# Side chains at an antibody interface with a peptidase S26 protein

Our target is a peptidase S26 domain-containing protein from Pentapetalae.

Here is its sequence: MQVLGPSMLPTLNITGDVVLVEHLSHRIGKLGSGDLVLVRSPLDPNRTLTKRIVAMEGDRVTLSLDPTRSFSSRSLVVPKGHVWIQGDNLYVSRDSRHFGPLPYGLIEGKVFMRVWPPNSFGLLG

And here is our starting antibody Fv: VH: EVQLQQSGADLVKPGASVKLSCTASGFTSTKIDIHWVKQRPEQGLEWIGRILIQYIVVKYDPKFQGKATITTDTSSNTAYLQLSSLTSEDTAVYYCASTKKIPQREFAYWGQGTSVTVSS VL: DIQMTQSPASLSASVGETVTITCRASGNIDDDLAWYQQKQGKSPQLLVYSASNLADGVPSRFSGSGSGTQYSLKINSLQPEDFGSYYCQHTYGSVTTFGGGTKLEIK

In silico complex, binder last:
């Protein structure tokens, strides 16, 4: 599977990395904070996103509501049946900071390895 | 070598607060989870909650909501446990513990424990 | 939330005996279970994770087994260093809980 765009920089390249996705862990409840996941976009059902799970249900997440005003923050508890996802790029990512908690059912798989480009081959995590 | 170094013993008055620390070192993972575990004298282990230091993400057992506050100083890989409105029930040894790597959940590493005594 | 019932609460045994400690979960925990040993005055130490996997450096006389809601820790041929307290822990879901513990004493 090819991943495009800036939202996972520096972890994944803008021009596309080829990654392996497994479809077992999300079905059996074996996902956790720190996992890279393939999700169905809640804003555009024709798009999939690659993001990182930051928080699971019941976790309290602290948010900066305005990244240019570092003193502006709030917290919320991730609701049951949801996860909190974020891109690794601090500046460019449309994720839970924009559309809120993601229903668990929109997770389609776990991204666990980069197989292209060859100089970046290896486990992702 | 992985280490979890905890702050020293504390003797405190009822109604006061105490803040315990746990500093992680030697981890190869960049994402560190610190769990807090309470053990009353001659009693078992109780999980209080945990923090994912780098994400500043916290989870509590409902029994400790309002009693315990877990915070972090990410620059020093230190987690803190603050206990408020202390009573004799809070007299215990408090351990910090960590997995080898998130999202693993078994506690491979343990601190030495911090004794808190609440004198009534 | 899932509750853990550990039994027995205390157990007396002689060096060389084989003992079994059990934990029952109030719901399926899908082998997300760990066992810990705690010697008097010391921190707990991980013995078993994922129900049956021995942690590094743990002697092969320890073994974990079980599935679903029923799990056991077996200690073959007890040694003097095995006496102490034992705890199970479920690691399923967002909250984790320890069993009540088993104190293993020399007879």
């Amino acid at each position: 599977m090819q991943v495009l765009g800036p939202s996972m920089l520096p972890t994944l390249n803008i021009t596309g990395d080829v990654v392996l996705v497994e479809h077992l862990s999300h079905r059996i409840g074996k996902l956790g904070s720190g996992d890279l996941v393939l999700v169905r976009s809640p804003l555009d059902p024709n798009r999939t996103l690659t993001k990182r799970i930051v928080a699971m249900e019941g976790d309290r997440v602290t948010l900066s509501l305005d990244p240019t005003r570092s003193f502006s923050s709030r917290s919320l508890v991730v609701p049951k049946g949801h996860v909190w996802i974020q891109g690794d790029n601090l500046y460019v990512s449309r994720d839970s900071r924009h559309f809120g908690p993601l229903p668990y059912g929109l997770i389609e798989g776990k991204v666990f390895m980069r197989v292209w480009p060859p100089n970046s081959f290896g486990l992702l995590g | 070598e992985v280490q979890l170094q905890q702050s020293g013993a504390d003797l405190v008055k009822p109604g006061a607060s105490v803040k315990l620390s746990c500093t992680a070192s030697g981890f190869t993972s960049t994402k560190i989870d610190i769990h807090w575990v309470k053990q009353r004298p001659e009693q078992g282990l109780e999980w209080i909650g945990r923090i994912l230091i780098q994400y500043i993400v916290v989870k509590y057992d409902p029994k400790f909501q309002g009693k315990a506050t877990i915070t972090t100083d990410t620059s020093s890989n230190t987690a803190y446990l603050q206990l408020s409105s202390l009573t004799s029930e809070d007299t215990a040894v408090y351990y910090c513990a960590s997995t080898k790597k998130i999202p693993q959940r078994e506690f491979a590493y343990w601190g030495q424990g911090t004794s808190v005594t609440v004198s009534s | 939330d899932i509750q853990m019932t550990q039994s027995p609460a205390s157990l007396s045994a002689s060096v060389g005996e084989t003992v079994t400690i059990t934990c029952r979960a109030s719901g399926n925990i899908d082998d997300d279970l760990a066992w810990y040993q705690q010697k008097q005055g010391k921190s707990p130490q991980l013995l078993v994770y994922s129900a049956s996997n021995l942690a590094d450096g743990v002697p092969s006389r320890f073994s974990g087994s079980g599935s679903g809601t029923q799990y056991s820790l077996k200690i073959n041929s007890l040694q003097p260093e095995d006496f102490g307290s034992y705890y199970c822990q479920h690691t399923y879901g967002s909250v984790t809980t320890f069993g009540g513990g088993t104190k293993l004493e020399i007879k």

Every structure and outcome we discuss is a computed prediction, with no binding measurements behind it.

## 1. Heavy-chain V57Y

We number each chain sequentially, and begin in CDR-H2, where heavy-chain V57 rests against target A55 and D59. V57Y puts an aromatic ring there.

This variant's predicted binding is weaker than that of the parent, our best design so far. It has no reliable placement on the target, perhaps because tyrosine is too bulky here. We keep valine.

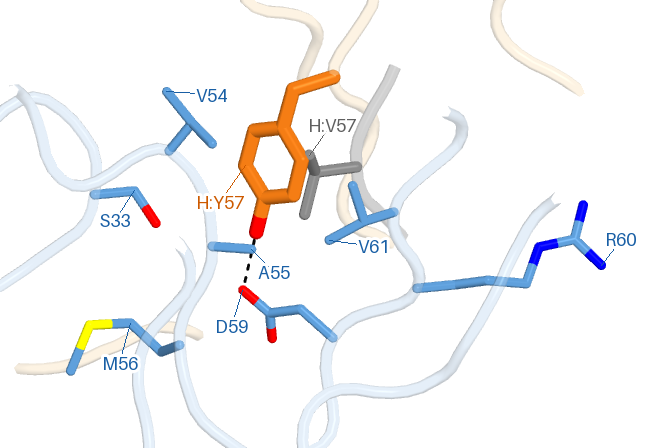
Here is heavy-chain V57Y, with the old side chain gray, the new one orange, and target residues including A55 and D59 blue. These views use one predicted model apiece and draw its polar contacts as dashes; the description keeps to bonds found in a majority of the models.

## 2. Light-chain D32N

In CDR-L1, light-chain D32 just grazes target K30. D32N keeps the size and removes the charge.

This gives a weaker predicted hit than the parent, with an uncertain binding geometry. The aspartate may attract the target lysine even with little direct contact, and it stays.

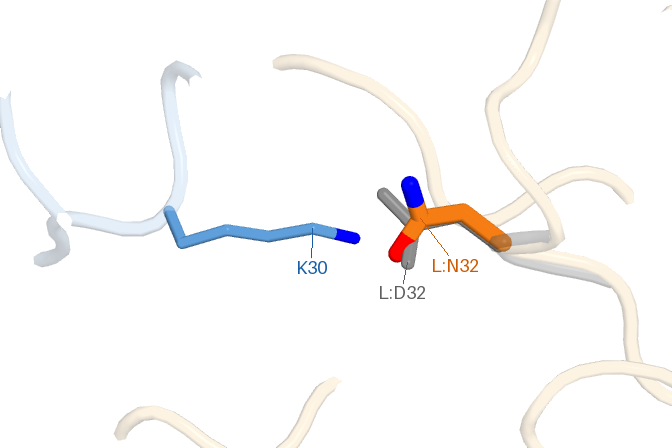
Light-chain D32N is laid onto the parent's pose beside target K30.

## 3. Heavy-chain L52I

Back in CDR-H2, heavy-chain L52 brushes target S33 and V54. L52I moves the side chain's branch closer to the backbone.

Our summary for L52I: a large predicted improvement. Isoleucine touches the same residues just as lightly, so its own contacts don't explain the gain. Elsewhere, heavy-chain K59 gains a hydrogen bond to the target E57 backbone, light-chain D30 gains a backbone hydrogen bond to target K30, and heavy-chain K31 no longer holds its positive charge near target R52. Possibly the antibody seats differently. This becomes the parent.

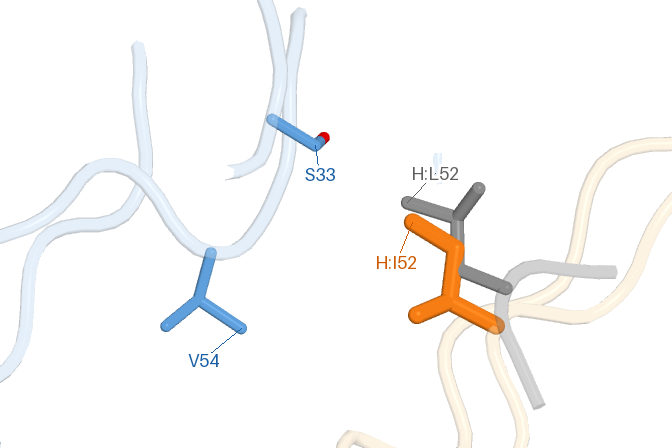
We see heavy-chain L52I with target S33 and V54.

## 4. Heavy-chain I102V

Now to CDR-H3, where heavy-chain I102 lies against target G34. I102V trims away one carbon.

Note that I102V is expected to weaken the complex. Valine sits against target S33 instead. Glycine leaves its backbone exposed, and valine may be too short to cover it. We keep isoleucine.

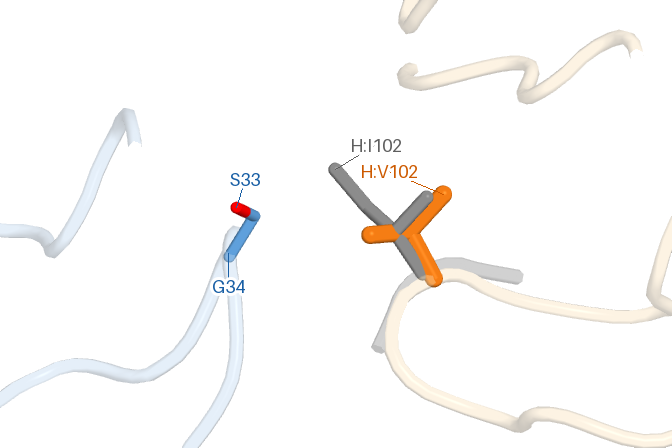
Heavy-chain I102V appears with target S33 and G34.

## 5. Heavy-chain Y55R and I56L

In CDR-H2, heavy-chain Y55 leans on target V54, and heavy-chain I56 on target T62. Y55R introduces a positive charge, while I56L shifts a branch.

Our model estimates that the pair greatly diminishes binding, and it finds no dependable pose. Arginine may be a poor partner for the target's nonpolar valine, but we cannot separate the two substitutions. Neither goes forward.

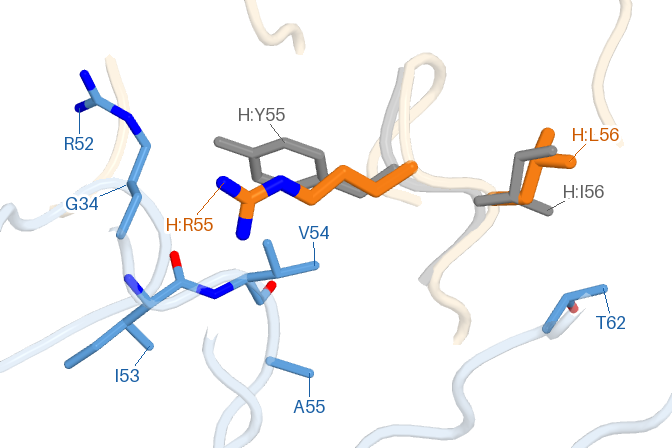
Heavy-chain Y55R and I56L are laid onto the parent's pose near target R52, V54 and T62.

## 6. Light-chain S94A

Light-chain S94, in CDR-L3, makes no consistent contact with the target. What happens when S94A removes its hydroxyl?

The binding computed for this variant is on par with the parent's. Alanine finds no lasting contact either, suggesting that both side chains are too small to contribute. The parent stands.

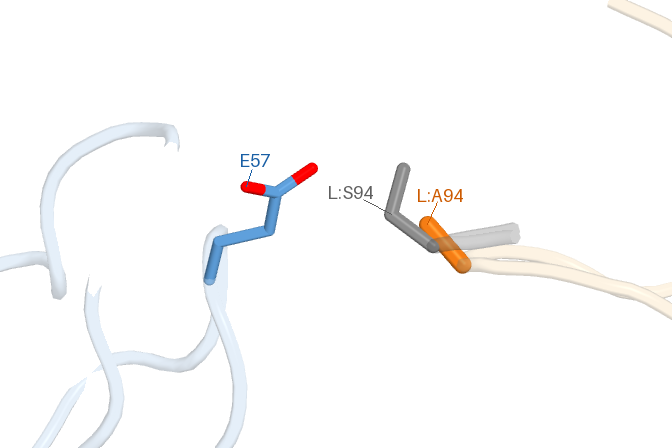
Light-chain S94A is shown with target E57.

## 7. Heavy-chain I102L

We return to heavy-chain I102, against target G34. I102L changes its shape while keeping its size and nonpolar character.

The binder with I102L is a comparable predicted hit to the parent. Leucine skims target S33 and G34, and heavy-chain K59 loses its hydrogen bond to target E57. Leucine may supply the bulk that valine lacked, but we stay with isoleucine.

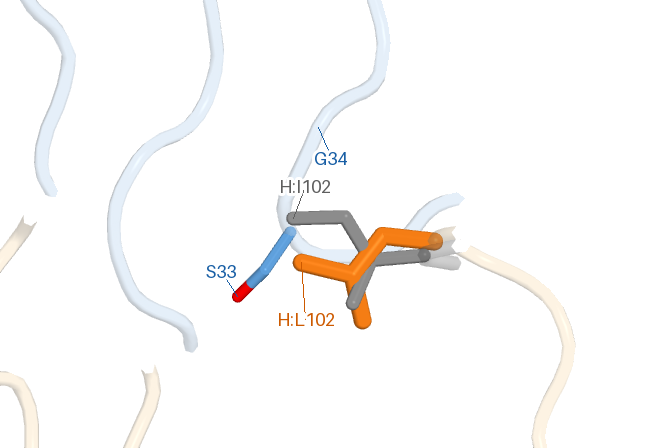
Here is heavy-chain I102L beside target S33 and G34.

## 8. Heavy-chain P103A

Next door in CDR-H3, heavy-chain P103 sits against target G32. P103A replaces its ring with a methyl group.

In summary, P103A is a predicted setback. Alanine makes only glancing contact with target S33 and D35. Proline probably provides both a contact surface and a restraint on the loop, and we retain it.

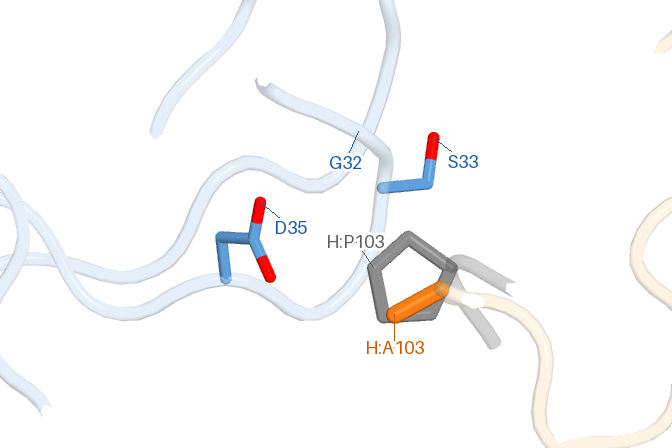
Heavy-chain P103A appears with target G32, S33 and D35.

## 9. Heavy-chain Y55D and light-chain S94D

This design introduces two aspartates. Heavy-chain Y55D replaces the ring on target V54, and light-chain S94D replaces a serine with no regular partner.

We expect these substitutions to weaken the complex severely, and the antibody cannot be placed with confidence. Losing the cover over target V54 is a plausible cause, though either new charge could contribute. Both are dropped.

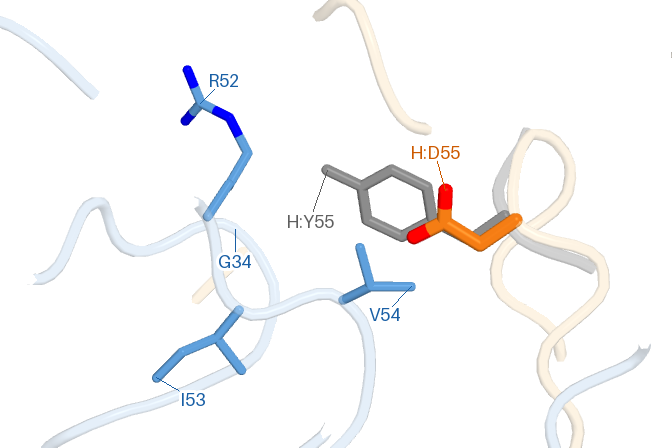
Heavy-chain Y55D is laid onto the parent's pose near target R52, I53 and V54.

## 10. Heavy-chain K59N

Heavy-chain K59, in CDR-H2, lies against target D59, forms a salt bridge with it, and hydrogen-bonds to the target E57 backbone. K59N makes it shorter and neutral.

Our model estimates that binding is essentially unchanged. Asparagine still meets target D59, now with a hydrogen bond, and heavy-chain V58 settles against target R60. These gains may offset the losses. We keep the parent.

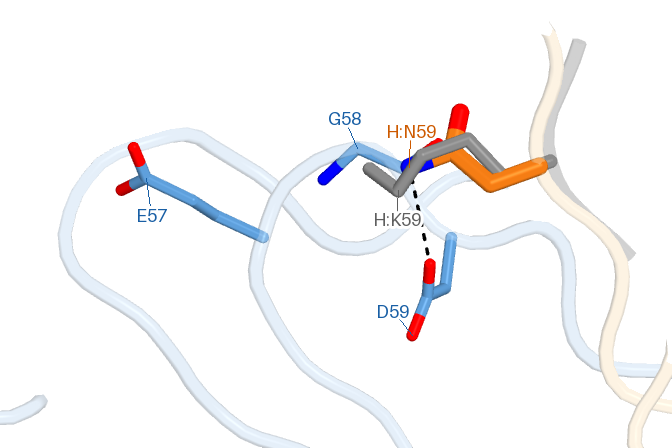
We see heavy-chain K59N with target E57, G58 and D59.

## 11. Heavy-chain I52N

Our heavy-chain I52 only lightly touches target S33 and V54. I52N puts a polar amide in its place.

For this variant, predicted binding is far weaker than the parent's, and no trustworthy pose emerges. Since isoleucine also outperforms leucine, both nonpolar character and branching may matter, perhaps in shaping CDR-H2. Isoleucine stays.

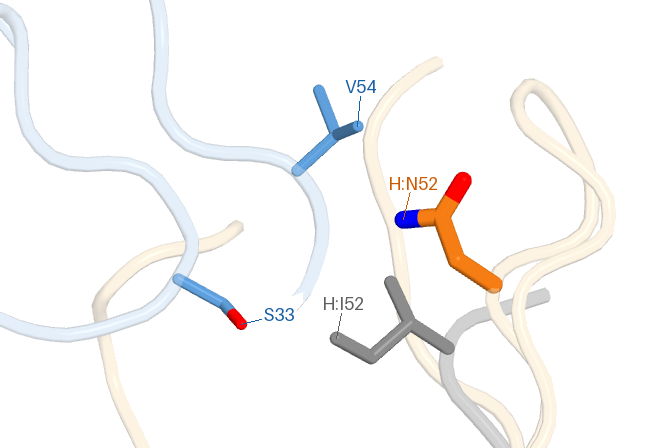
Heavy-chain I52N is shown beside target S33 and V54.

## 12. Light-chain D30N

In CDR-L1, light-chain D30 makes a backbone hydrogen bond to target K30. D30N neutralizes its side chain.

The result is a predicted hit comparable to the parent. The backbone bond survives, which suggests that the charge here is dispensable. The parent is unchanged.

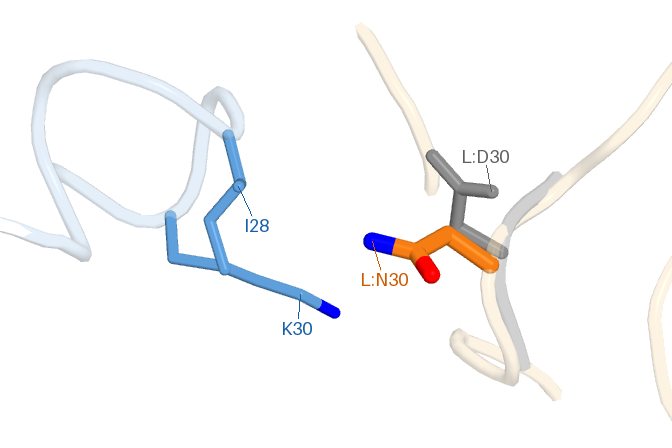
Light-chain D30N appears with target I28 and K30.

## 13. Heavy-chain Y55E and I56F

We revisit heavy-chain Y55 and I56, which contact target V54 and T62, respectively. Y55E exchanges a ring for an acid, and I56F adds a ring next door.

Our summary for this pair: a large predicted setback, with no convincing bound arrangement. Every charged replacement of heavy-chain Y55 has fared badly, consistent with a need for nonpolar contact, but each came with another substitution. We carry neither forward.

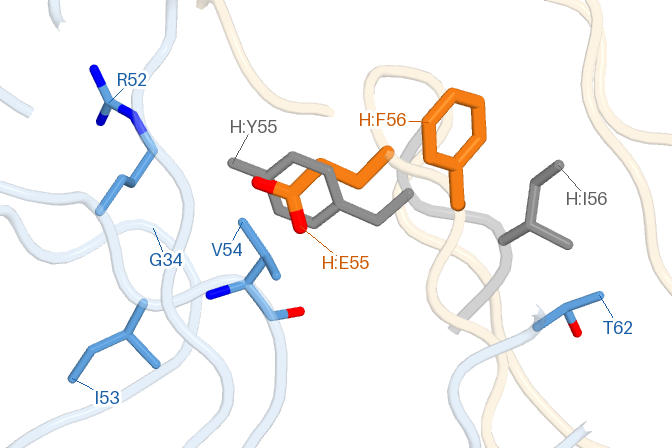
Here are heavy-chain Y55E and I56F near target R52, V54 and T62.

## 14. Heavy-chain I102Q

Consider heavy-chain I102 again, resting on target G34. I102Q offers a longer side chain with a polar tip.

Note that I102Q is expected to weaken the complex greatly. Glutamine merely brushes target S33, and light-chain D30 loses its backbone hydrogen bond to target K30. Alongside valine and leucine, this suggests that the position needs both sufficient size and a nonpolar surface. We keep isoleucine.

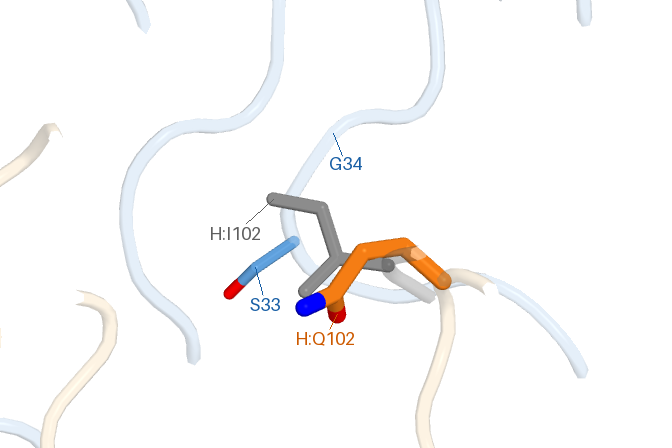
Heavy-chain I102Q is shown with target S33 and G34.

## 15. Light-chain D30Y and S94N

Light-chain D30 has its backbone hydrogen bond to target K30, while light-chain S94 lacks a steady partner. D30Y brings in an aromatic ring, and S94N an amide.

Our model estimates that together they boost binding. The tyrosine keeps the backbone bond and lies against target I28 and K30. The asparagine rests on target M56 and hydrogen-bonds to target D59 and the target E57 backbone. Light-chain Y92 also gains a hydrogen bond to the target I28 backbone and contact with target G29.

Meanwhile, heavy-chain K59 loses its bond to target E57 and its packing against target D59, and heavy-chain P103 leaves target G32. The broader light-chain contact probably outweighs those losses, though we cannot credit either substitution alone. This becomes the parent.

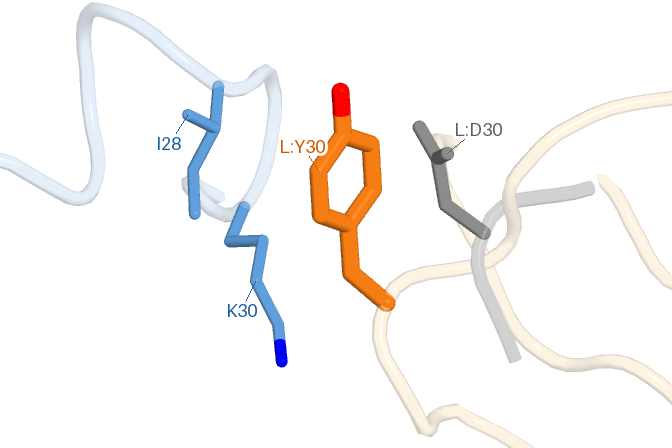
We see light-chain D30Y with target I28 and K30.

## 16. Heavy-chain I56T and P103L

In this parent, heavy-chain I56 contacts target T62, and heavy-chain P103 rests on target D35. I56T makes the first smaller and more polar, while P103L removes the proline ring.

This variant's predicted binding is far weaker than the parent's, and its placement is unresolved. Lost nonpolar contact, a looser CDR-H3, or both could be responsible. We keep neither substitution.

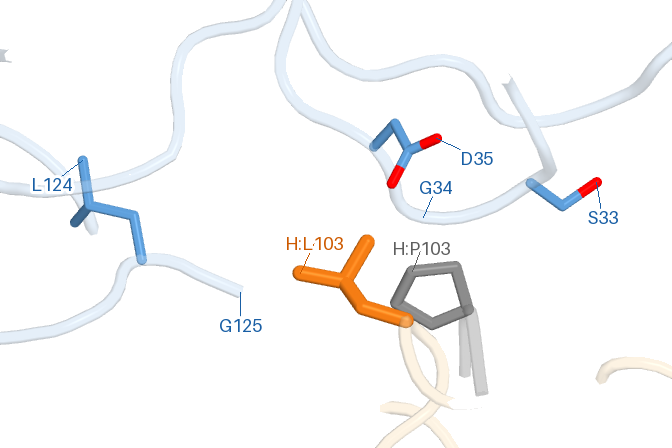
Heavy-chain P103L appears with target residues including S33, G34 and D35.

## What this target wants

Our best design is design 15, carrying heavy-chain L52I with light-chain D30Y and S94N. It is predicted to bind far better than the start, with moderate confidence in the modelled interface.

Here is its sequence: VH: EVQLQQSGADLVKPGASVKLSCTASGFTSTKIDIHWVKQRPEQGLEWIGRIIIQYIVVKYDPKFQGKATITTDTSSNTAYLQLSSLTSEDTAVYYCASTKKIPQREFAYWGQGTSVTVSS VL: DIQMTQSPASLSASVGETVTITCRASGNIYDDLAWYQQKQGKSPQLLVYSASNLADGVPSRFSGSGSGTQYSLKINSLQPEDFGSYYCQHTYGNVTTFGGGTKLEIK

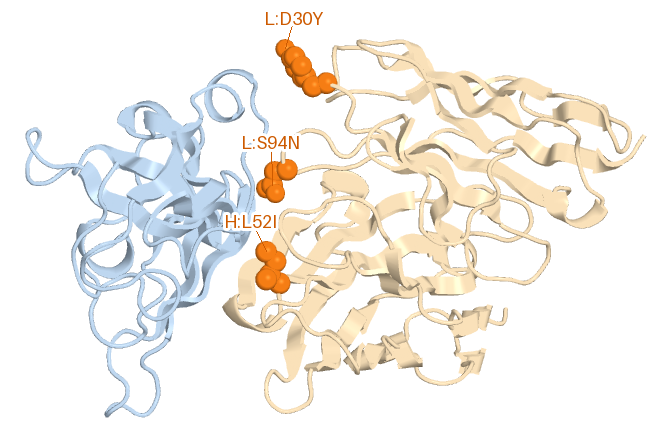
The whole final complex shows the target in pale blue, the antibody in pale orange, and side chains changed from the start as orange spheres.

So what do the predictions favor? In CDR-H2, heavy-chain Y55, I56 and V57 cover target V54, T62 and A55, respectively. Heavy-chain V58 pairs backbone to backbone with target R60, and heavy-chain R50 forms a salt bridge with target D59, though neither was varied. Isoleucine is strongly favored at heavy-chain 52 despite its faint contact, while heavy-chain 59 accepts lysine or asparagine.

In CDR-H3, the predictions favor isoleucine or leucine at heavy-chain 102 and proline at 103, with heavy-chain R105 hydrogen-bonding to the backbone of target K30 and L31.

On the light chain, they favor aspartate at 32, which forms a salt bridge with target K30, and the combination of an aromatic ring at 30 with an amide at 94. Light-chain Y92 helps cover target I28 through K30.

They argue against tyrosine at heavy-chain 57, asparagine at heavy-chain 52, a smaller or polar residue at heavy-chain 102, alanine at heavy-chain 103, and neutralizing light-chain 32. Charge at heavy-chain 55 also looks best avoided, though that evidence comes only from paired substitutions.